Designing a nanobody against Bacillaceae N-acetylglutamate synthase

An arginine stands out on the mostly β-strand site considered here on the target, N-acetylglutamate synthase from Bacillaceae, where it shares the surface with a histidine and a mix of polar and hydrophobic residues. Every structure described, and every gain, loss or tie, is a computational estimate rather than a measurement.

Target sequence: MIDYNNRQFVTIRQAKKGEVSSKTYFSYKQEGPILTATYSGGDILKGNMVGMVDENGSIQMTYSHINQDHEIRGGKCTAVPHILPDGRLQLTETWTPSGEESRQEVIAVEEVSEMIYTPQIIFN

Starting nanobody: QVQLVESGGGLVQAGGSLRLSCAASGFPFDIYDMAWFRRAPGKEREFVAAISYDGGSTYYADSVKGRFTISRDHAKNTVSLQMNSLRPEDTAVYYCAASLVIRGGRIPESYVSYWGQGTRVTVSA

Folding the sequences together gives this model.
Amino acid sequence: MIDYNNRQFVTIRQAKKGEVSSKTYFSYKQEGPILTATYSGGDILKGNMVGMVDENGSIQMTYSHINQDHEIRGGKCTAVPHILPDGRLQLTETWTPSGEESRQEVIAVEEVSEMIYTPQIIFN
Amino acid sequence: QVQLVESGGGLVQAGGSLRLSCAASGFPFDIYDMAWFRRAPGKEREFVAAISYDGGSTYYADSVKGRFTISRDHAKNTVSLQMNSLRPEDTAVYYCAASLVIRGGRIPESYVSYWGQGTRVTVSA
């Protein structure tokens, strides 16, 4: 089972231009099978997701966000993981806006590779 | 569920041509780079060709440059490999592959998300 806790992702691909772009970052938290995420960047001012992860690491979530035009958007998002050779994750995501269920947006996100320094290592 | 199904393999004389096709289903084809790999008898699987997800870039192993052409059709969810001027050394099982990564002018095998089952190509002298 894949653990998404404290992992951060950036959008690397989109099938067509949408609100989620290469400037959109995602931060995940996980407690057991329950996932939450926050995201922002590009045309998105602030976004939130909540959902579940299954035994294969696949994710089903609902999302809501506010875009640069101050519109409230929401829907469902499903994601399929792939593990890279260095242990980082990619997710292929299908976003289905509420009320537009025949209009899906497909994106791929990849885990960021930035290191976080911890100057407090002495306290451990 | 996810399927990559190769076709078009067979027996051909040296100097001949074959066209391989790979039908994709069960995943969002339009955002994946597509590739062909091959495994010759007694050898490790090797990269042959790749095409970017938008069709804007193509990449070839040195051993096939000028002889092979990769193409994709997003309306049909297919990727093809036109193989001309075939040599006995091209004898292999050819595999279709999908990836979100092109690195160094190829798709590294370890970055492949999905594999096909392969189609056999035999080139006789």

That arginine is the target's Arg13. In the starting model, the binder meets it with residues from all three CDR loops, while CDR1 also reaches target His82, Thr92 and Val106, and CDR3 covers target His82, Leu84 and Pro85. Each candidate makes one substitution in the working design, meaning the best binder so far.

1. For the D33Y variant, predicted affinity falls sharply relative to the working design. Asp33 in CDR1 forms a salt bridge with target Arg13, whereas tyrosine only rests against it. Losing the charge pair is the likely cost, and Asp33 stays.

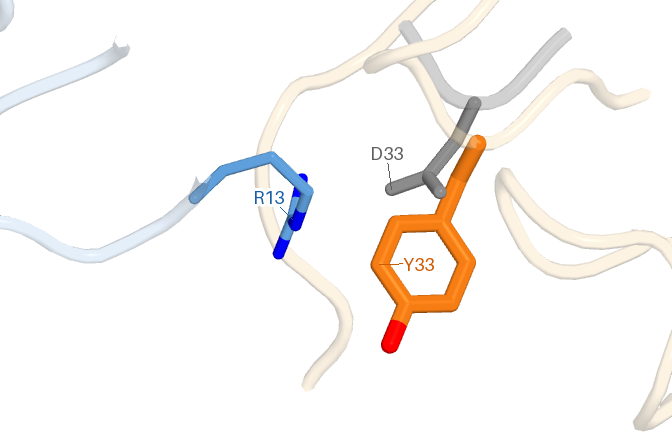
D33Y beside target Arg13, with the old side chain in gray, the new one in orange and target residues in blue. Each close-up shows one of several predicted models, with close polar atoms joined by dashes; only those that persist from model to model count as bonds in the text.

2. The model estimates that Y111D weakens binding. Tyr111 in CDR3 lies against target Leu84 and Pro85, which aspartate hardly reaches. A short, charged side chain seems a poor cover for this hydrophobic patch, so the tyrosine is kept.

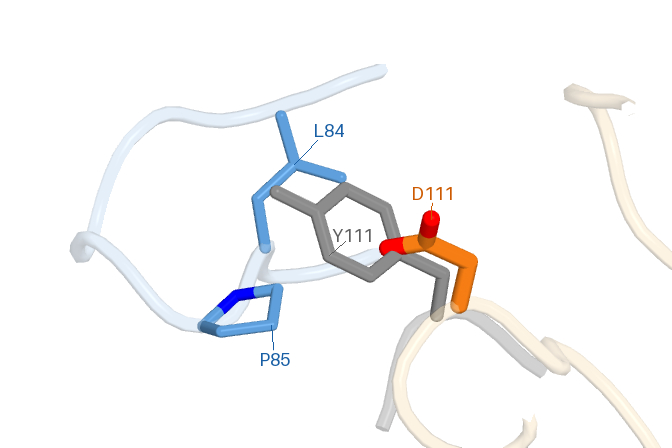
Y111D with target Leu84 and Pro85.

3. Y53H comes back essentially flat in predicted affinity. Histidine at this CDR2 position leans on target Arg13 as tyrosine does, which suggests that either flat ring can partner the arginine. The working design is unchanged.

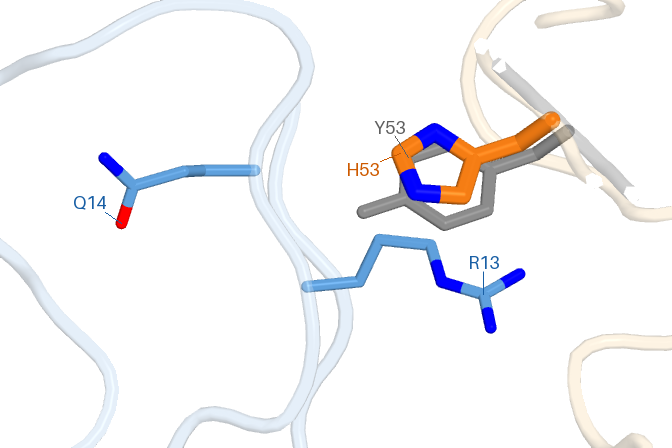
Y53H with target Arg13 and Gln14.

4. For the I31L variant, binding is expected to stay about the same. Leucine at this CDR1 position keeps the backbone hydrogen bond to target Arg13 and the contacts with Ala15 and Val106, and adds packing against Arg13, Gln14, Ile107 and Ala108. The wider footprint brings no evident benefit, and Ile31 remains.

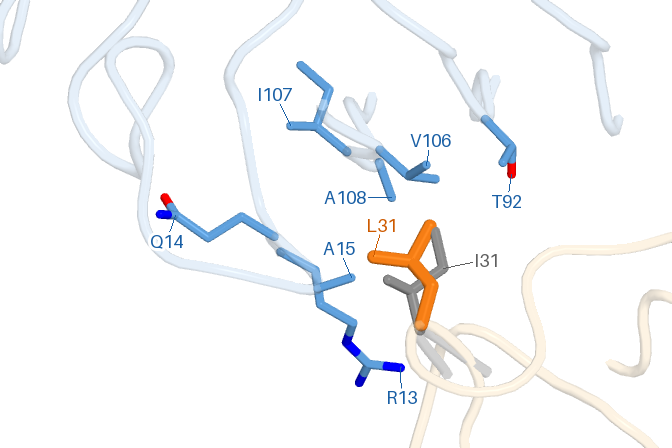
I31L among target Arg13, Gln14, Ala15, Thr92, Val106, Ile107 and Ala108.

5. With Y53E, computed affinity drops far below that of the working design. Glutamate looks like a natural partner for target Arg13, yet it touches the arginine without forming a salt bridge. Since histidine is tolerated, the ring probably matters, and a second acid near the binder's Asp33 may also be unfavorable. Tyr53 stays.

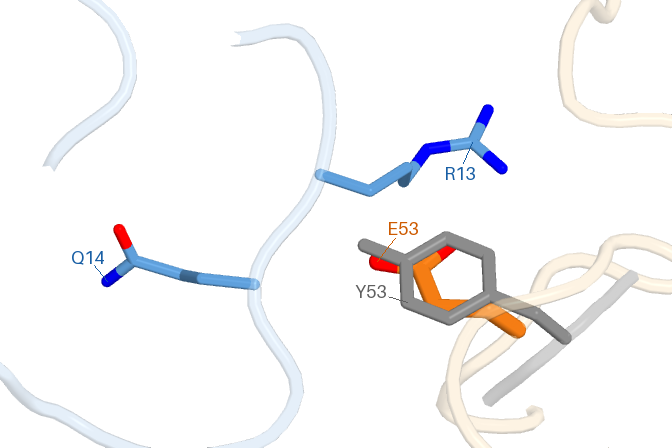
Y53E with target Arg13 and Gln14.

6. Our model finds little change in binding for S110V. Ser110 in CDR3 only grazes target Pro85, while valine settles against it. That extra hydrophobic contact appears to be worth little, and the substitution is not carried forward.

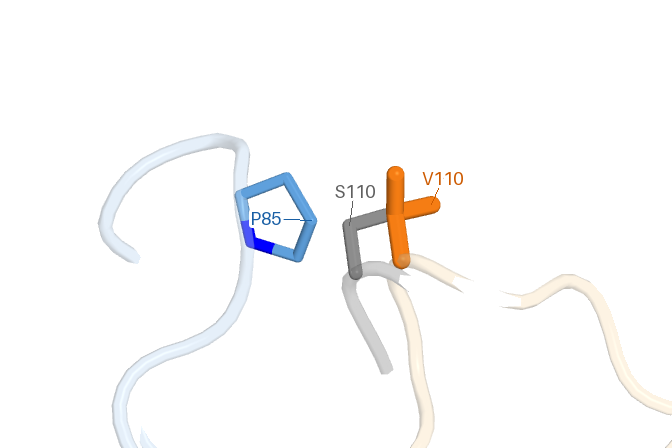
S110V beside target Pro85.

7. S99D registers a drop in predicted affinity. Ser99 in CDR3 has only marginal contact with target Arg13, and aspartate has equally little with target Gln90. A salt bridge even appears between binder Arg103 and target Glu110, so the contacts do not explain the loss. Serine is retained.

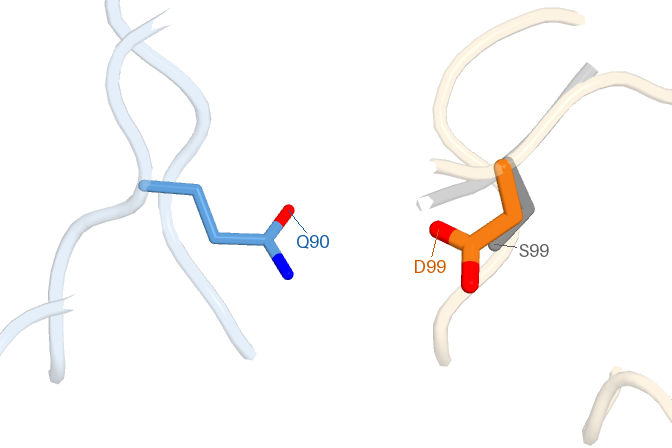
S99D near target Gln90.

8. For the Y32S variant, binding is predicted to deteriorate badly. Tyr32 in CDR1 hydrogen-bonds to target His82 and Thr92, and with serine the model cannot place the binder reliably. Presumably serine's hydroxyl sits too close to the backbone to do the same job, and the ring's bulk is missed. Tyr32 stays.

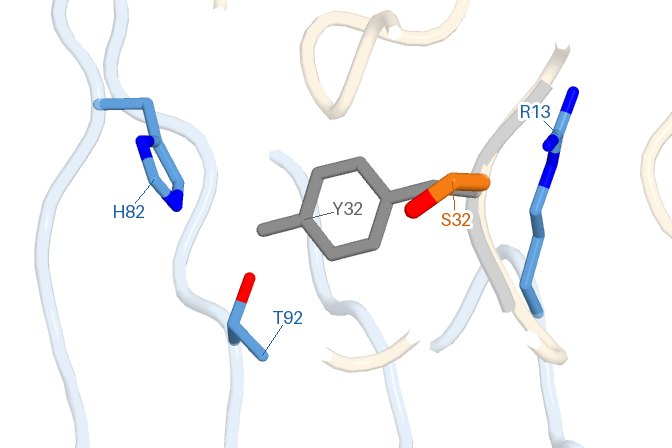
Y32S with target Arg13, His82 and Thr92.

9. With S113V, predicted affinity rises above that of the working design. Both side chains at this CDR3 position contact target His82, but valine offers the ring more nonpolar surface, which may account for the gain. Elsewhere, binder Tyr32 now packs against target Thr92, and binder Tyr114 loses its hydrogen bond to His82. This candidate becomes the working design.

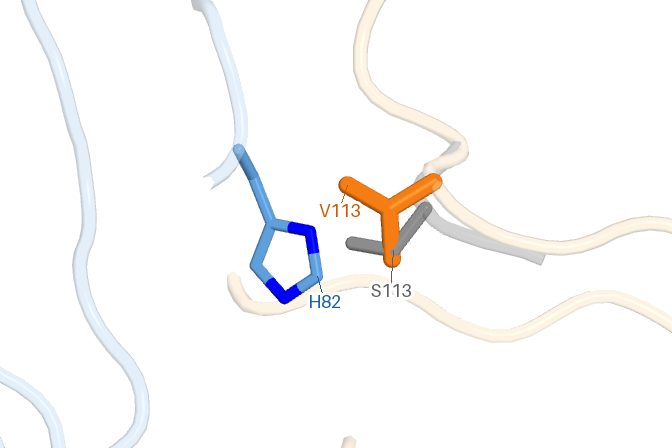
S113V beside target His82.

10. The model estimates that S110A leaves binding much as it is. Alanine, like serine, scarcely brushes target Pro85, so the hydroxyl seems to contribute little. The working design keeps Ser110.

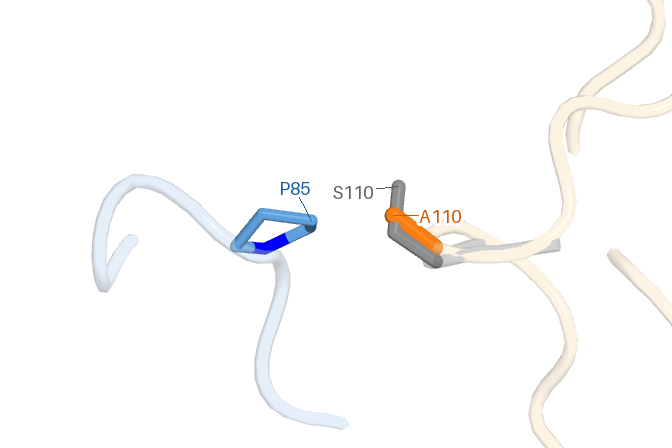
S110A beside target Pro85.

11. V113Y shows an increase in computed affinity. Tyrosine preserves the contact with target His82 and adds a hydrogen bond to target Gln90, plausibly because its ring can cover the histidine while its hydroxyl reaches further. Packing around target Thr92 also shifts, with binder Ile31 and Leu100 gaining contact as Pro28 loses it. Tyr113 is carried forward.

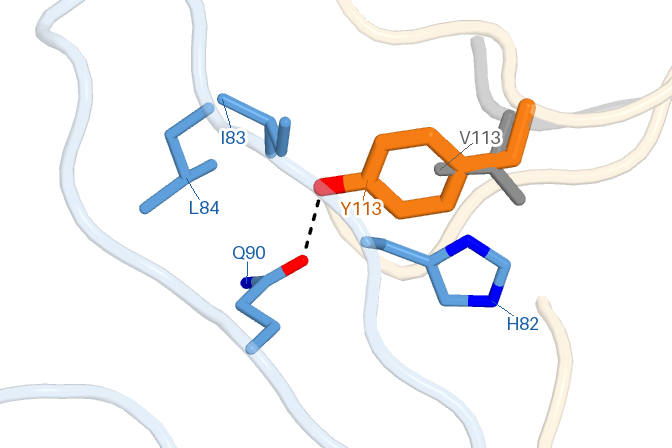
V113Y with target His82, Ile83, Leu84 and Gln90.

12. For the Y32L variant, binding is expected to weaken greatly. Tyr32 both hydrogen-bonds to and packs against target His82 and Thr92, whereas leucine only skims Arg13 and Thr92. Binder Leu100 gains packing against Arg13 and Tyr114 regains its bond to His82, but these do not compensate. Taken with the serine result, this suggests that the position needs the ring and hydroxyl together, and Tyr32 is kept.

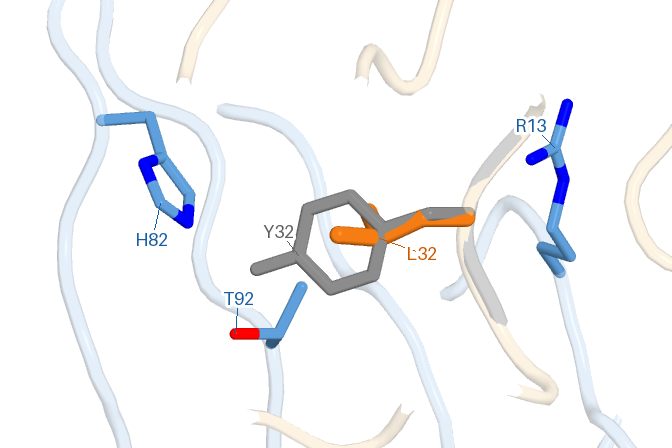
Y32L with target Arg13, His82 and Thr92.

13. With S110Q, predicted affinity stays roughly level with the working design. Glutamine makes fuller contact with target Pro85 than serine does, as valine did, again to no apparent advantage. The substitution is not adopted.

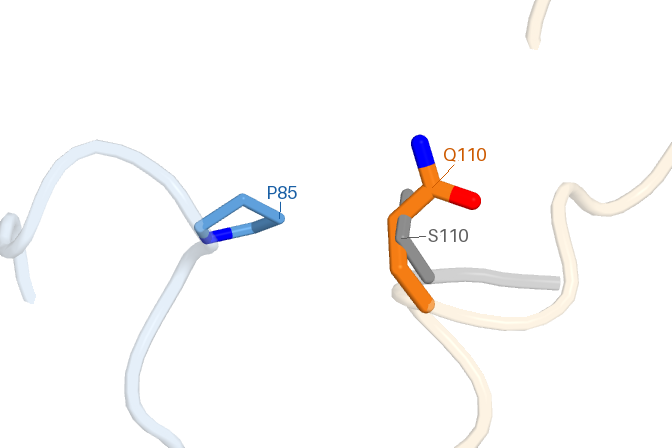
S110Q beside target Pro85.

14. Our model predicts that S99E cuts binding severely. Serine's faint contact with target Arg13 gives way to a glutamate with no stable partner on the target. The bridge from binder Arg103 to target Glu110 reappears without rescuing the candidate. The cause may lie within CDR3, though the contacts do not show it. Ser99 stays.

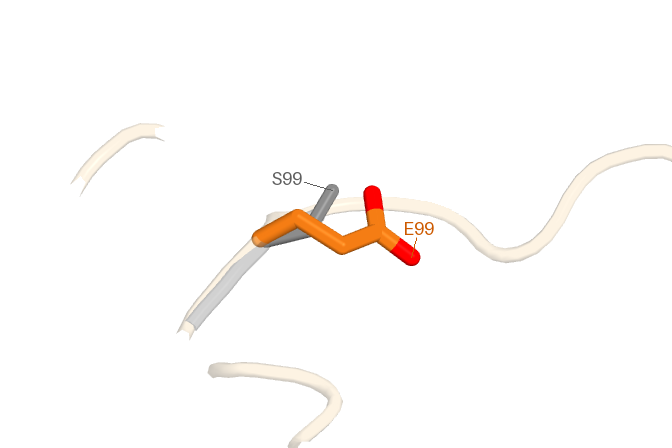
S99E, with no target residue close enough to be drawn.

15. Y111E comes back far lower in predicted affinity. Glutamate still touches target Pro85 but gives up the tyrosine's contact with Leu84. As with aspartate, the likely problem is a charge replacing a broad ring on a nonpolar surface. Tyr111 remains.

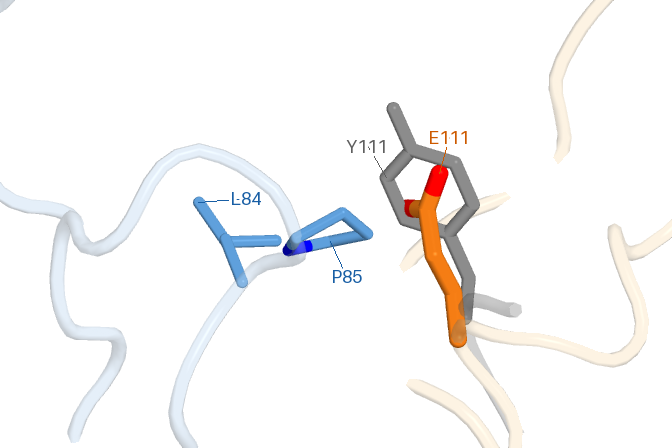
Y111E with target Leu84 and Pro85.

16. For the P28Q variant, modelled binding holds about steady. Glutamine at this CDR1 position keeps proline's contact with target Val106 and adds a hydrogen bond to target Thr94. That bond may simply replace one to water, and the working design keeps Pro28.

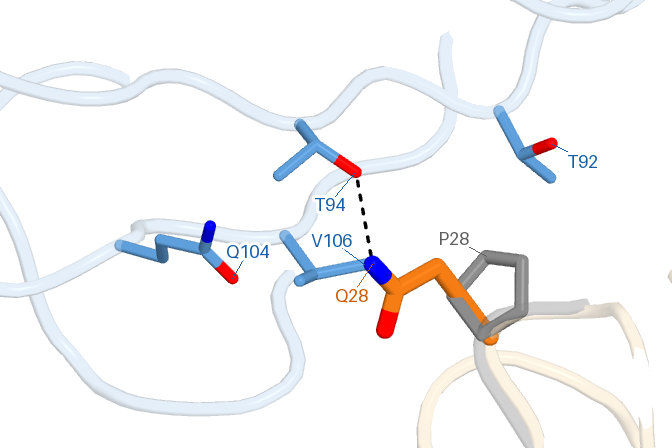
P28Q with target Thr92, Thr94, Gln104 and Val106.

17. With S99R, computed affinity falls steeply against the working design. Where serine just brushes target Arg13, the new arginine finds no lasting contact with the target. Both charges fare poorly here, so the position may have little tolerance for added bulk or charge of either sign, although the contacts cannot confirm this. Ser99 is retained.

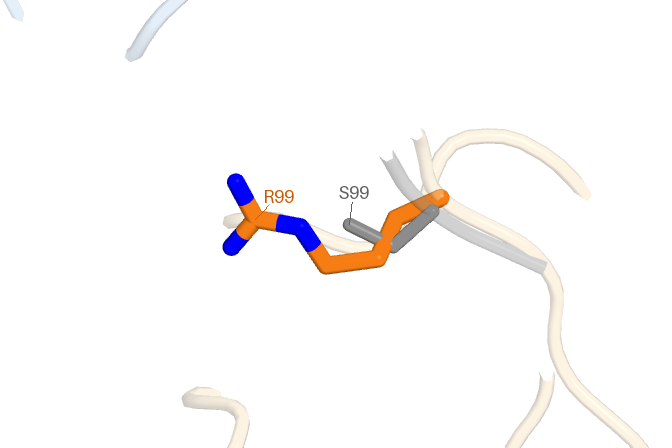
S99R, with no target residue near enough to appear.

The best design overall is candidate 11, which differs from the start only by S113Y, reached by way of valine. It is predicted to bind far better than the starting nanobody, and its interface is modelled with confidence.

Final nanobody: QVQLVESGGGLVQAGGSLRLSCAASGFPFDIYDMAWFRRAPGKEREFVAAISYDGGSTYYADSVKGRFTISRDHAKNTVSLQMNSLRPEDTAVYYCAASLVIRGGRIPESYVYYWGQGTRVTVSA

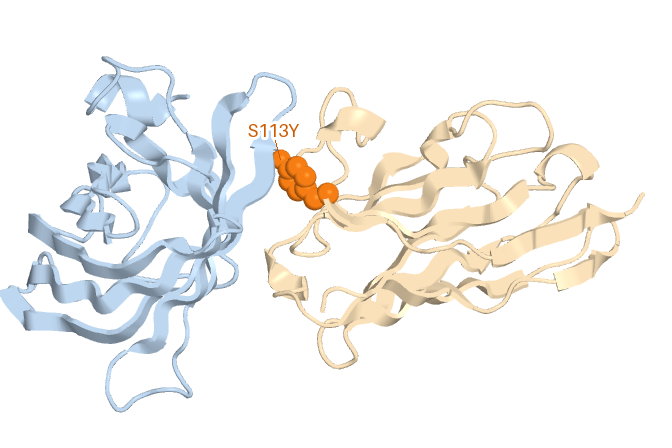
The whole final complex, with the target in pale blue, the binder in pale orange and the S113Y side chain as orange spheres.

So what does this target want from a binder? Around target Arg13, the predictions favor aspartate at binder position 33 for the salt bridge and a ring, tyrosine or histidine, at 53. Binder Ile31 and Leu100 add backbone hydrogen bonds to that arginine and hydrophobic packing nearby, with leucine serving about as well at 31.

Across the rest of the site, the predictions favor tyrosines on the binder. Tyr32 hydrogen-bonds to target His82 and Thr92, Tyr111 covers target Leu84 and Pro85, and Tyr113 lies against target His82 while bonding to Gln90.

They argue against swapping Asp33 for tyrosine, replacing Tyr32 with serine or leucine, placing acids at 53 or 111, or putting a larger, charged residue in place of Ser99. Binder position 110 tolerates alanine, valine and glutamine, and position 28 tolerates glutamine, but the extra contacts made at either bring no clear predicted gain.